# Side-chain swaps in an antibody Fv against a thioredoxin-like fold protein

The target is a thioredoxin-like fold domain-containing protein.

Target sequence: MGKLILLKKHNCTGCELVDLYLTNEGIHYHTYDVEAAPELAAKYGVMSVPVLLKLDDEGEEVDRIVGYAPDAISQMIE

Starting Fv, numbered sequentially along each chain: VH: EVQLVQSGAEVKKPGESLKISCKGSGYDFTLHWIGWVRQMPGKGLEWMGDIFPLTSKIYYSEKFKVQVTISADKSISTAYLQWSSLKASDTAMYYCARYADGDSSYADYWGQGTLVTVSS VL: DIVMTQTPLSLSVTPGQPASISCRSSQSLLDNNGYGLPHWYLQKPGQSPQLLIYEISNRFEGVPDRFSGSGSGTDFTLKISRVEAEDVGVYYCMQNRQSPTTFGQGTKVEIK

Predicted starting complex, target first:
């Protein structure tokens, strides 16, 4: 379908919780460090981390989840 | 009450290994970053690295990443700083510090410090 | 790396007089989305560092209101409206906007 991108940074508790949830559920995703790659945060208008983006095959955003929200993540992935 | 209690002072010789500890209590240890900070005699504070105990995610300062190992044992609420081969230049005070809740970027509680003296 | 430069490095103050410490970052510390705002710590003689001010201007619990912080962009200031004997020590600014975390060189405050 598309791909999942987790935007994260150093010393981000919520980011680590999202990483753990996705890993434990066996979900494939990419991570981007907004400190190292700020252009992605700018492109998608990301104001804070964590943000999990769902993109289509053209790289257009179709959904997002802000913060650590496992119920919402589960719904996004199904 | 939040407390960070560090292991006691150490006197070592160059080439010896060392593992010092930082035990957290009064909060959920696994949900807060723990940082290590060096202070050489008469000098300022230097961040060495930090760890998120629940996931064992570690960030190292480039200066320190080949010199030390950071780890944690969440079952006993303890973080560690470890050298495989000490140098005289490792003589310093070492602090652990807990980072505040959430996406905070600051340390709110500090351990009492562990003085490490390395001399021949 | 973001360099934090403090001035002055040493300050001798008559009790009851104000003190001001400057911290300048080598890159802008953005404040429009709350990322990476700098903090201030005090290390009293023989003690661990303690948090004074977080995110430019918020006093940590138990910190007297004679301490205040201000600034934006690259320029930040800690002020003590009336210095007391218990305020003696070394003051550090710190950024964690980006890794590595960095501290200023420290400002030693003494009573004369």
């Amino acid at each position: 379908m598309g791909k999942l991108i987790l935007l994260k940074k150093h010393n981000c508790t919520g980011c680590e919780l999202v990483d753990l949830y996705l890993t434990n559920e066996g979900i494939h995703y990419h991570t981007y460090d907004v400190e190292a790659a700020p252009e992605l945060a700018a492109k998608y208008g990301v104001m804070s981390v964590p943000v999990l983006l769902k993109l289509d095959d053209e790289g257009e955003e179709v959904d997002r989840i802000v913060g650590y929200a496992p119920d919402a993540i589960s719904q996004m992935i199904e | 009450e939040v407390q960070l209690v560090q292991s006691g002072a150490e006197v070592k010789k160059p080439g010896e290994s060392l593992k010092i500890s930082c035990k957290g209590s009064g909060y959920d240890f696994t949900l807060h970053w723990i940082g290590w900070v060096r202070q050489m005699p008469g000098k300022g504070l230097e961040w060495m690295g930090d760890i998120f105990p629940l996931t064992s995610k570690i960030y190292y300062s480039e200066k320190f990443k080949v010199q030390v190992t950071i780890s944690a044992d969440k079952s006993i609420s303890t973080a560690y700083l470890q050298w495989s081969s000490l140098k005289a230049s490792d003589t310093a005070m070492y602090y652990c510090a807990r980072y505040a809740d959430g996406d905070s970027s600051y340390a709110d509680y500090w351990g009492q410090g562990t003085l490490v003296t390395v001399s021949s | 790396d973001i360099v934090m430069t403090q001035t002055p490095l040493s300050l001798s103050v008559t009790p009851g007089q104000p003190a001001s410490i400057s911290c300048r970052s080598s890159q802008s510390l953005l404040d429009n989305n709350g990322y990476g705002l700098p903090h201030w710590y005090l290390q009293k003689p023989g003690q661990s560092p303690q948090l004074l001010i977080y995110e430019i201007s918020n006093r940590f619990e138990g910190v007297p209101d004679r301490f205040s912080g201000s600034g934006s962009g690259t320029d930040f200031t800690l002020k003590i409206s009336r210095v007391e004997a218990e305020d003696v020590g070394v003051y550090y600014c710190m950024q964690n906007r980006q890794s590595p975390t960095t501290f200023g060189q420290g400002t030693k405050v003494e009573i004369k």

All structures and outcomes here are computed predictions, not measurements, and real binding may differ.

## Step 1: light-chain S99T + T101L

The light-chain S99T + T101L variant's predicted affinity stays about level with the running best, the starting design. In CDR-L3, T99 still lies against target H10 but loses the backbone hydrogen bond to target E35. L101 closes on that histidine as heavy-chain W47 leaves it. Gains and losses may cancel, and neither swap is kept.

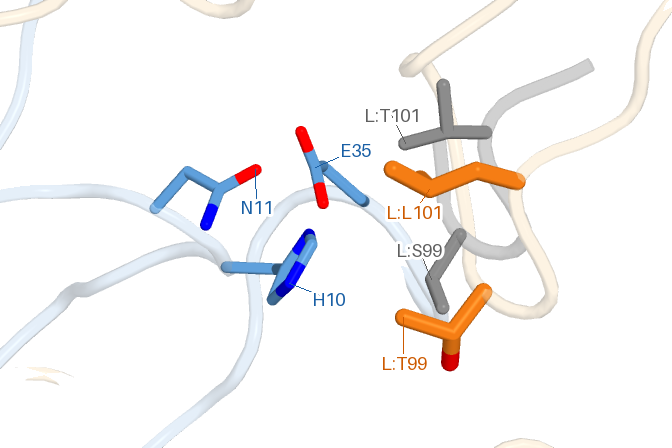
Light-chain S99T + T101L near target H10, N11 and E35, with old side chains gray, new ones orange and target residues blue. Dashes in these pictures mark polar contacts in a single prediction; a bond that most other predictions lack is treated as absent in the text.

## Step 2: light-chain N33I

Here the binder carries light-chain N33I, which is predicted to roughly match the running best in binding. The CDR-L1 asparagine only grazes target M47, whereas isoleucine settles against target V34 and M47. That hydrophobic pairing looks suitable, so the contacts do not explain the lack of gain. The swap is set aside.

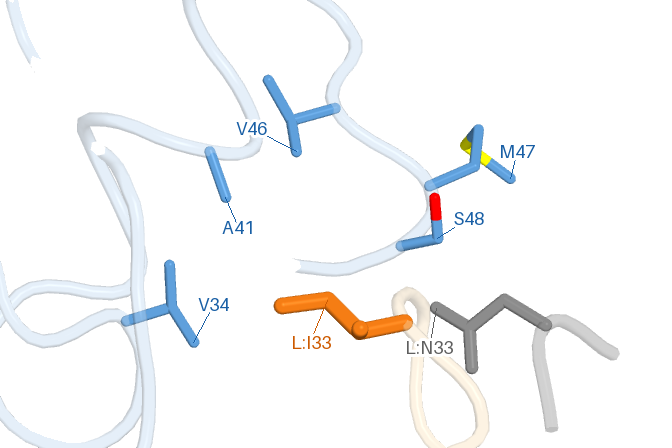
Light-chain N33I near target V34 and M47, with the old binder laid onto the new pose.

## Step 3: heavy-chain L31V + light-chain S99G

Heavy-chain L31V + light-chain S99G is expected to leave affinity about intact. Beforehand, the leucine brushes target T13 and L17, while the serine meets target H10 and E35. The variant cannot be placed reliably on the target, so its contacts are unknown. The starting design stays.

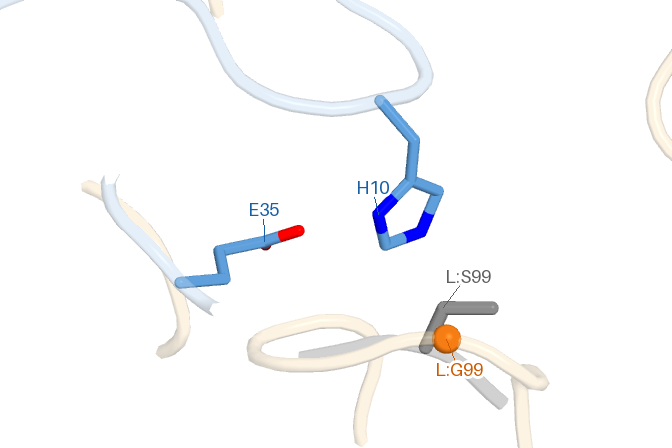
Light-chain S99G beside target H10 and E35.

## Step 4: heavy-chain F52A + light-chain Y35W

With heavy-chain F52A + light-chain Y35W, predicted affinity sinks below the running best. Alanine removes a ring that rests on target T13 and E16, and tryptophan enlarges one that rests on target K9. Lost packing or crowding could be responsible, but the new pose is uncertain. Both swaps are dropped.

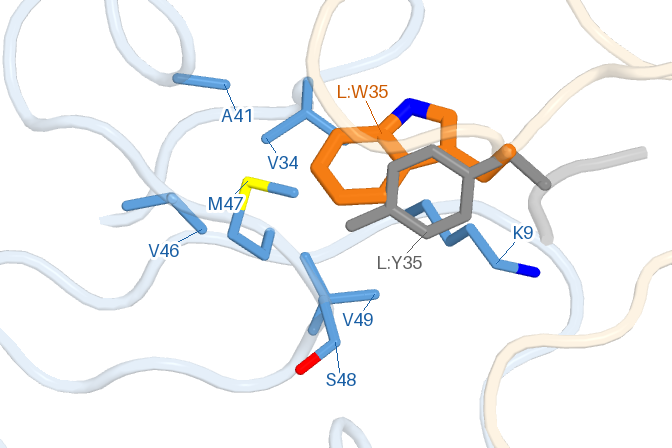
Light-chain Y35W near target K9, M47, S48 and V49.

## Step 5: heavy-chain Y59H + D103P + light-chain N33I + G34K

This binder carries heavy-chain Y59H + D103P + light-chain N33I + G34K and outperforms the running best in predicted binding. Light-chain I33 again covers target V34 and M47, while light-chain position 34 still has no steady partner. Heavy-chain P103, like the aspartate before it, skims target K9, C12 and V49, though proline removes a charge and may stiffen CDR-H3.

Heavy-chain H59 only grazes target H10, where tyrosine packed, and heavy-chain W47 and D50 also release H10. Meanwhile heavy-chain S105 gains a hydrogen bond to target K9, and heavy-chain K57 forms a salt bridge with target E16, despite nearing the positive target K8. No single swap can take the credit, and all four enter the running best.

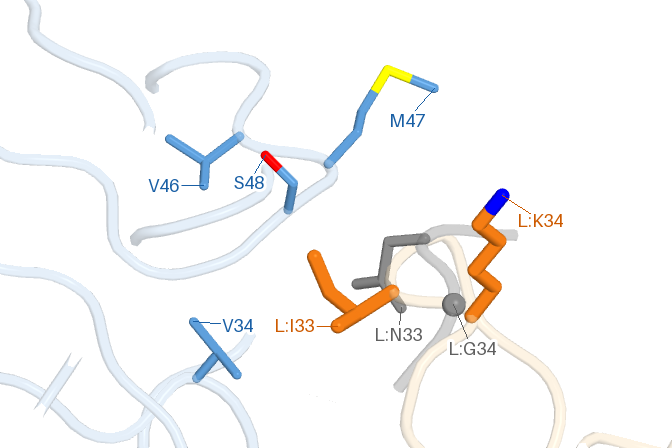
Light-chain N33I + G34K near target V34 and M47, with the old binder laid onto the new pose.

## Step 6: light-chain N32G

Light-chain N32G is expected to lower affinity for the target. Asparagine lightly touches target M47, and glycine makes no lasting contact. So small a loss hardly explains the result; perhaps glycine loosens the loop that presents light-chain I33. The asparagine stays.

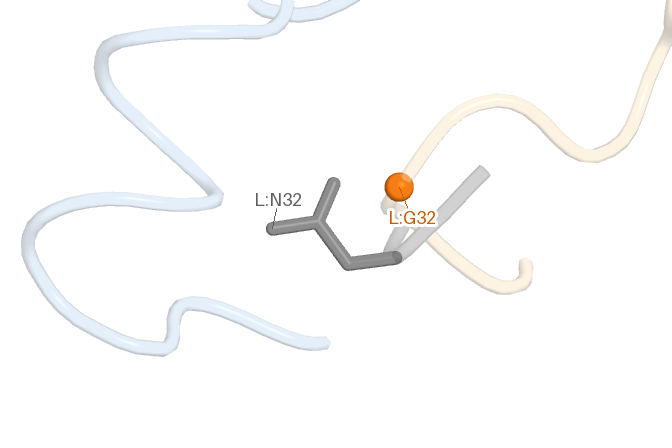
Light-chain N32G, with the old binder laid onto the new pose and no target residue near enough to draw.

## Step 7: heavy-chain W33H + H59E

The heavy-chain W33H + H59E variant's modelled affinity falls below the running best. Tryptophan in CDR-H1 spans target N11 and E16, whereas the smaller histidine meets N11 and C12. Heavy-chain E59 turns a faint contact with target H10 into packing and a hydrogen bond. That gain may not repay the loss of the broad indole ring, though the effects cannot be separated. Neither swap is kept.

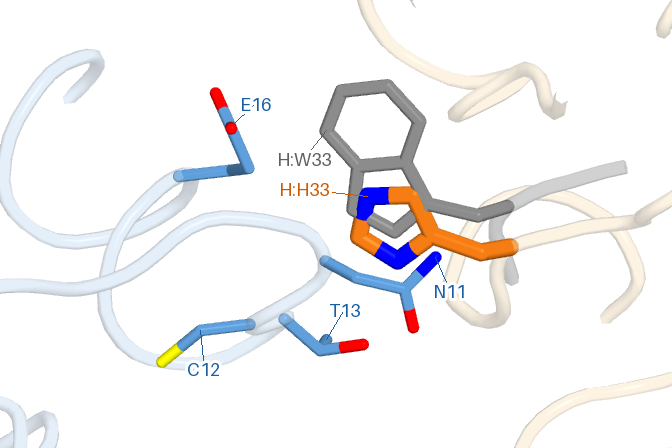
Heavy-chain W33H beside target N11, C12, T13 and E16.

## Step 8: heavy-chain W33T + D50I + Y99H + S105N

Carrying heavy-chain W33T + D50I + Y99H + S105N, the binder falls far short of the running best in predicted binding. Heavy-chain W33 and Y99 normally press against target N11 while heavy-chain D50 hydrogen-bonds to it, and the serine bonds to target K9. No reliable pose emerges, plausibly because so much of the support around N11 changes at once. The running best stands.

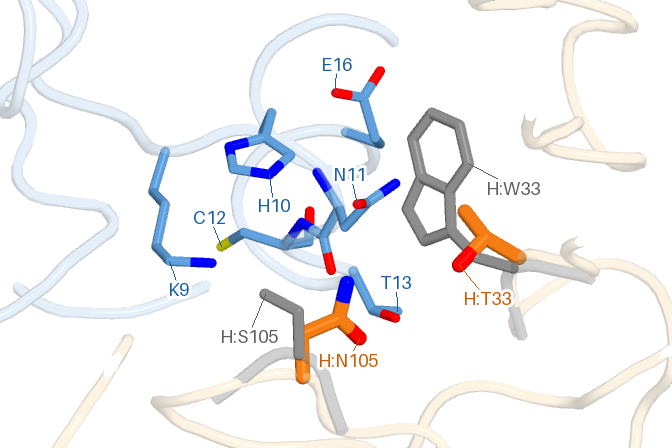
Heavy-chain S105N + W33T near target K9, N11 and E16, with the variant laid onto the earlier pose.

## Step 9: heavy-chain K57G + D101E + light-chain I33E + Y35R

Heavy-chain K57G + D101E + light-chain I33E + Y35R is expected to lower affinity sharply. Glycine cannot make the salt bridge to target E16, and D101E alters a residue with a backbone hydrogen bond to target T13. The light-chain swaps put charges where isoleucine meets target V34 and M47 and tyrosine meets target K9, S48 and V49. This partly hydrophobic surface may resist them, but the new pose is unresolved. All are discarded.

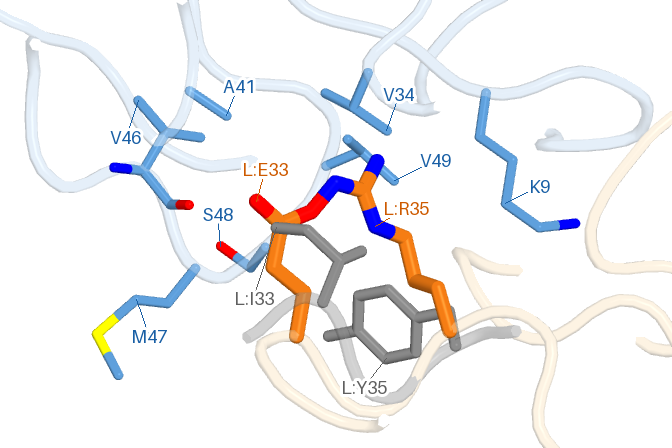
Light-chain I33E + Y35R near target K9, V34, M47 and V49, with the variant laid onto the earlier pose.

## Step 10: heavy-chain S105R + light-chain D31K

With heavy-chain S105R + light-chain D31K, predicted affinity sinks far below the running best. The serine hydrogen-bonds to target K9, while the aspartate has no regular target partner. A long, positive arginine could crowd or repel that lysine, although there is no trustworthy pose to check. Neither swap goes forward.

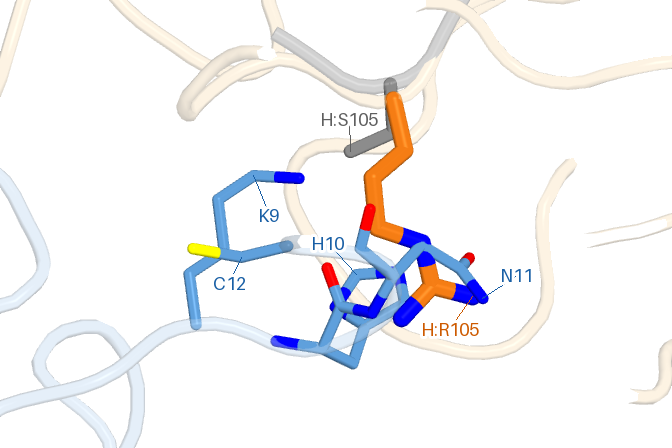
Heavy-chain S105R near target K9, H10 and N11, with the variant laid onto the earlier pose.

## Step 11: heavy-chain Y99A

Here the binder carries heavy-chain Y99A and is predicted to bind far more weakly than the running best. The CDR-H3 tyrosine lies against target N11, and with alanine the binder finds no dependable placement. This lone swap suggests that the position needs more bulk than a methyl group, to reach N11 or to support the loop. Tyrosine stays.

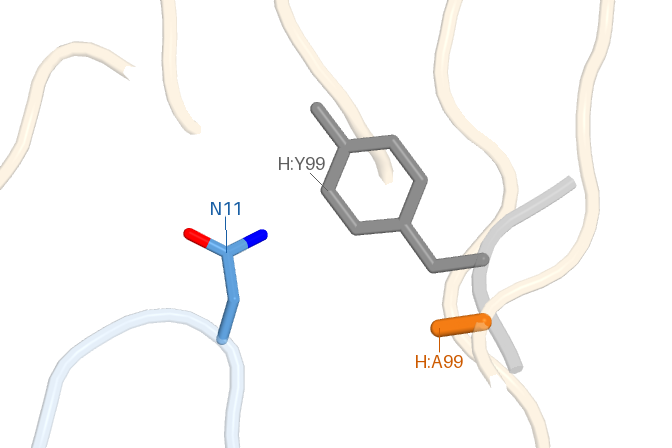
Heavy-chain Y99A beside target N11.

## Step 12: heavy-chain S105A

Heavy-chain S105A is expected to raise affinity for the target. The hydrogen bond to target K9 goes, but alanine nestles against target N11, and heavy-chain W33 gains a hydrogen bond to the N11 backbone. A hydroxyl must shed water to bond at an interface, so a snug methyl group may be the better bargain here. S105A joins the running best.

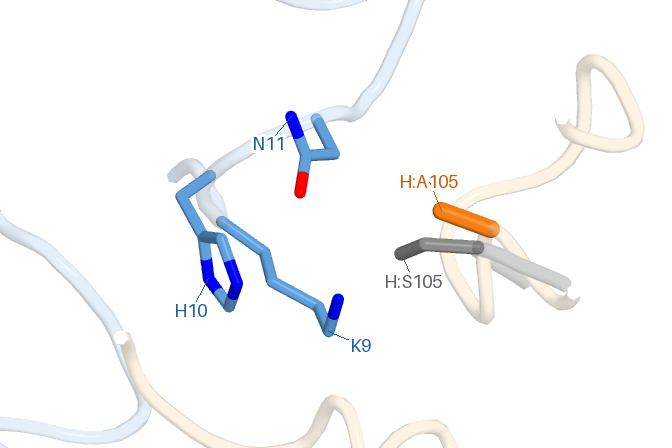
Heavy-chain S105A beside target K9, H10 and N11.

## Step 13: heavy-chain Y99L + light-chain R97Y

The heavy-chain Y99L + light-chain R97Y variant's computed affinity stays about level with the running best. Leucine preserves the packing against target N11, so that contact does not require a ring. In CDR-L3, tyrosine leans on target E35, which arginine only brushes, but heavy-chain W33 loses its bond to the target N11 backbone. These changes may offset each other, and the pair is not adopted.

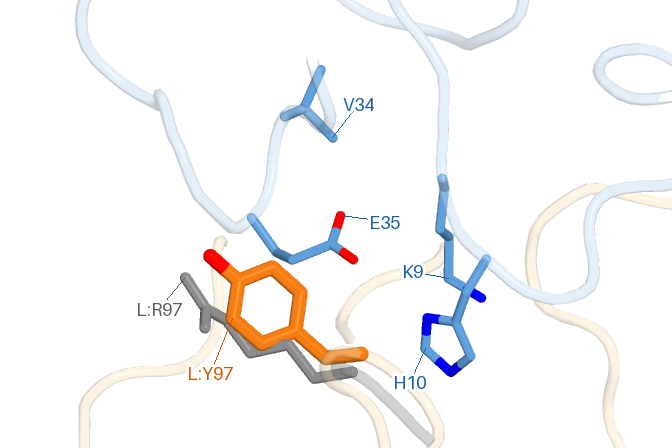
Light-chain R97Y near target K9, H10, V34 and E35.

## Step 14: heavy-chain Y99L + P103G + light-chain I33E + R97Y

Bearing heavy-chain Y99L + P103G + light-chain I33E + R97Y, the binder greatly underperforms the running best in predicted binding. Y99L and R97Y give the same contacts as in step 13, which points to the other two swaps. In the running best, heavy-chain P103 now fits against target C12 and V49; glycine keeps only its backbone hydrogen bond to target K9. Light-chain E33 leaves target V34 and scarcely reaches M47. Lost nonpolar packing at either site could be the cause, and nothing is kept.

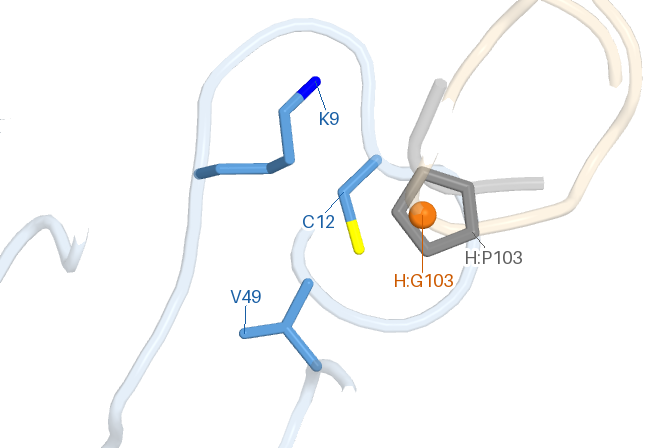
Heavy-chain P103G beside target K9, C12 and V49.

## Step 15: heavy-chain D50Y + D101S + light-chain I33R + N96F

Heavy-chain D50Y + D101S + light-chain I33R + N96F is expected to reduce affinity greatly. Heavy-chain D50 and light-chain N96 both hydrogen-bond to target N11, and the asparagine also bonds with target K9 and H10. Bulky rings probably disrupt this network. The other swaps shorten a side chain touching target T13 and bring charge toward target V34 and M47. With the pose uncertain, the cause stays open, and the set is dropped.

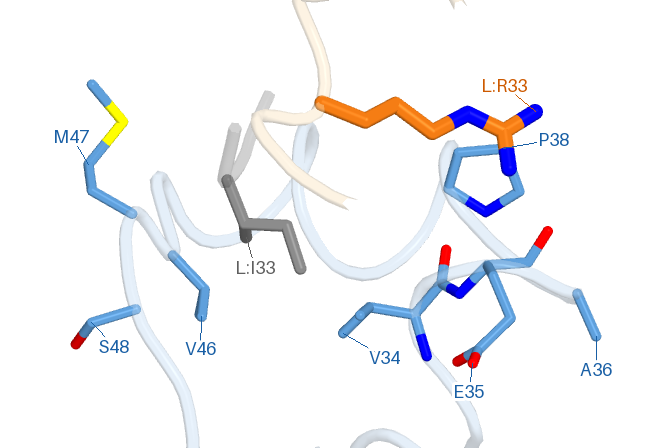
Light-chain I33R near target V34, E35 and M47, with the variant laid onto the earlier pose.

## Step 16: heavy-chain G102T + light-chain R97Y

With heavy-chain G102T + light-chain R97Y, predicted affinity rises above the running best. Threonine, like glycine, only skims target N11. Tyrosine again rests on target E35, and now light-chain Q98 gains a hydrogen bond to the E35 backbone. The firmer hold on E35 may explain the gain, but R97Y is never tested alone, and threonine could help shape CDR-H3. Both are carried forward.

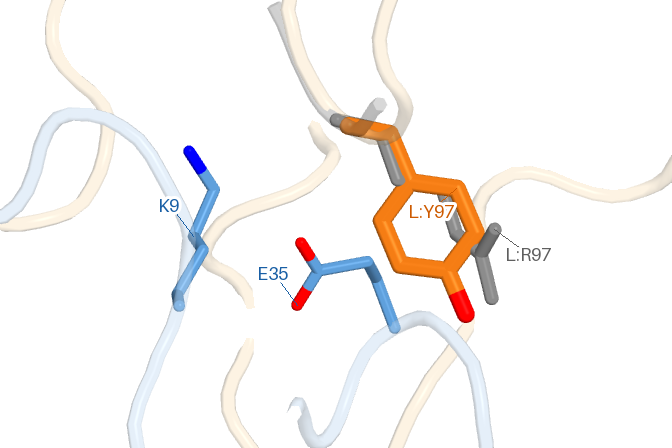
Light-chain R97Y beside target K9 and E35.

## Step 17: heavy-chain K57V + S104T + light-chain N96T + Y97H

This binder carries heavy-chain K57V + S104T + light-chain N96T + Y97H and trails far behind the running best in modelled binding. Valine cannot form the salt bridge with target E16, while the replaced serine merely grazes target K9. Light-chain T96 may be too short for asparagine's bonds to target H10 and N11, and histidine offers target E35 a smaller ring. No clear pose confirms these inferences, and the running best is unchanged.

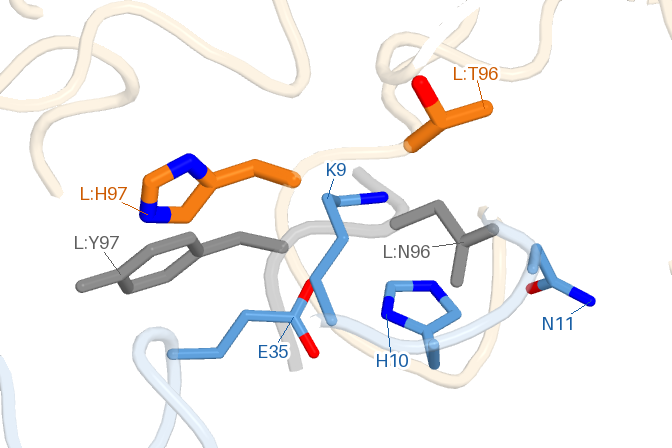
Light-chain N96T + Y97H near target K9, H10, N11 and E35.

## Step 18: heavy-chain L54E + T55N + P103D + S104G

Heavy-chain L54E + T55N + P103D + S104G is expected to lower affinity steeply. In CDR-H2, E54 still meets target L20 but sets a charge against it, and N55 loses L20. In CDR-H3, D103 keeps target V49 but gives up C12 and the backbone bond to K9, while G104 loses a faint contact with that lysine. Contacts with target T13, V34 and E35 also vanish elsewhere, suggesting a wider loosening. None of the swaps is kept.

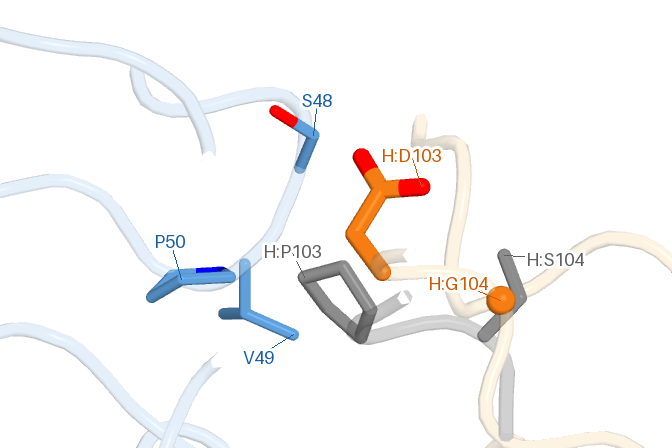
Heavy-chain P103D + S104G near target S48, V49 and P50, with the old binder laid onto the new pose.

## The final design

The overall best comes from step 16 and is predicted to bind far better than the start. It carries heavy-chain Y59H + G102T + D103P + S105A and light-chain N33I + G34K + R97Y.

Final sequence: VH: EVQLVQSGAEVKKPGESLKISCKGSGYDFTLHWIGWVRQMPGKGLEWMGDIFPLTSKIHYSEKFKVQVTISADKSISTAYLQWSSLKASDTAMYYCARYADTPSAYADYWGQGTLVTVSS VL: DIVMTQTPLSLSVTPGQPASISCRSSQSLLDNIKYGLPHWYLQKPGQSPQLLIYEISNRFEGVPDRFSGSGSGTDFTLKISRVEAEDVGVYYCMQNYQSPTTFGQGTKVEIK

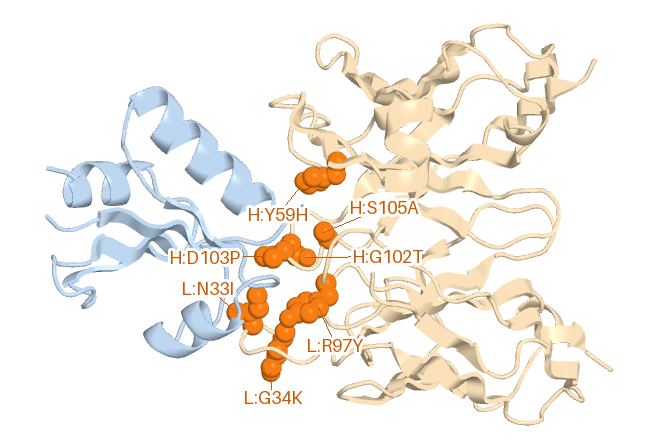
The final complex, with the target pale blue, the binder pale orange and side chains that differ from the start as orange spheres.

## What this target wants from a binder

The predictions favor a close enclosure of target N11: large side chains at heavy-chain 33 and 99, a small nonpolar alanine at heavy-chain 105, and hydrogen bonds from heavy-chain D50 and H59 and light-chain N96. The evidence is cleanest at heavy-chain 99 and 105, where single swaps isolate the effect.

Around that center, the favored design sets heavy-chain P103 against target C12 and V49, heavy-chain L54 and T55 against target L20, and light-chain I33 against target V34 and M47. Aromatic rings at heavy-chain 52 and light-chain 35 and 97 cover target T13, K9 and E35 respectively, and positive heavy-chain K57 pairs with target E16. These preferences rest mostly on combined swaps and are less certain.

The predictions argue against charges on the hydrophobic patches, bulky residues in the polar network, stripping bulk from around target N11, and glycine at light-chain 32.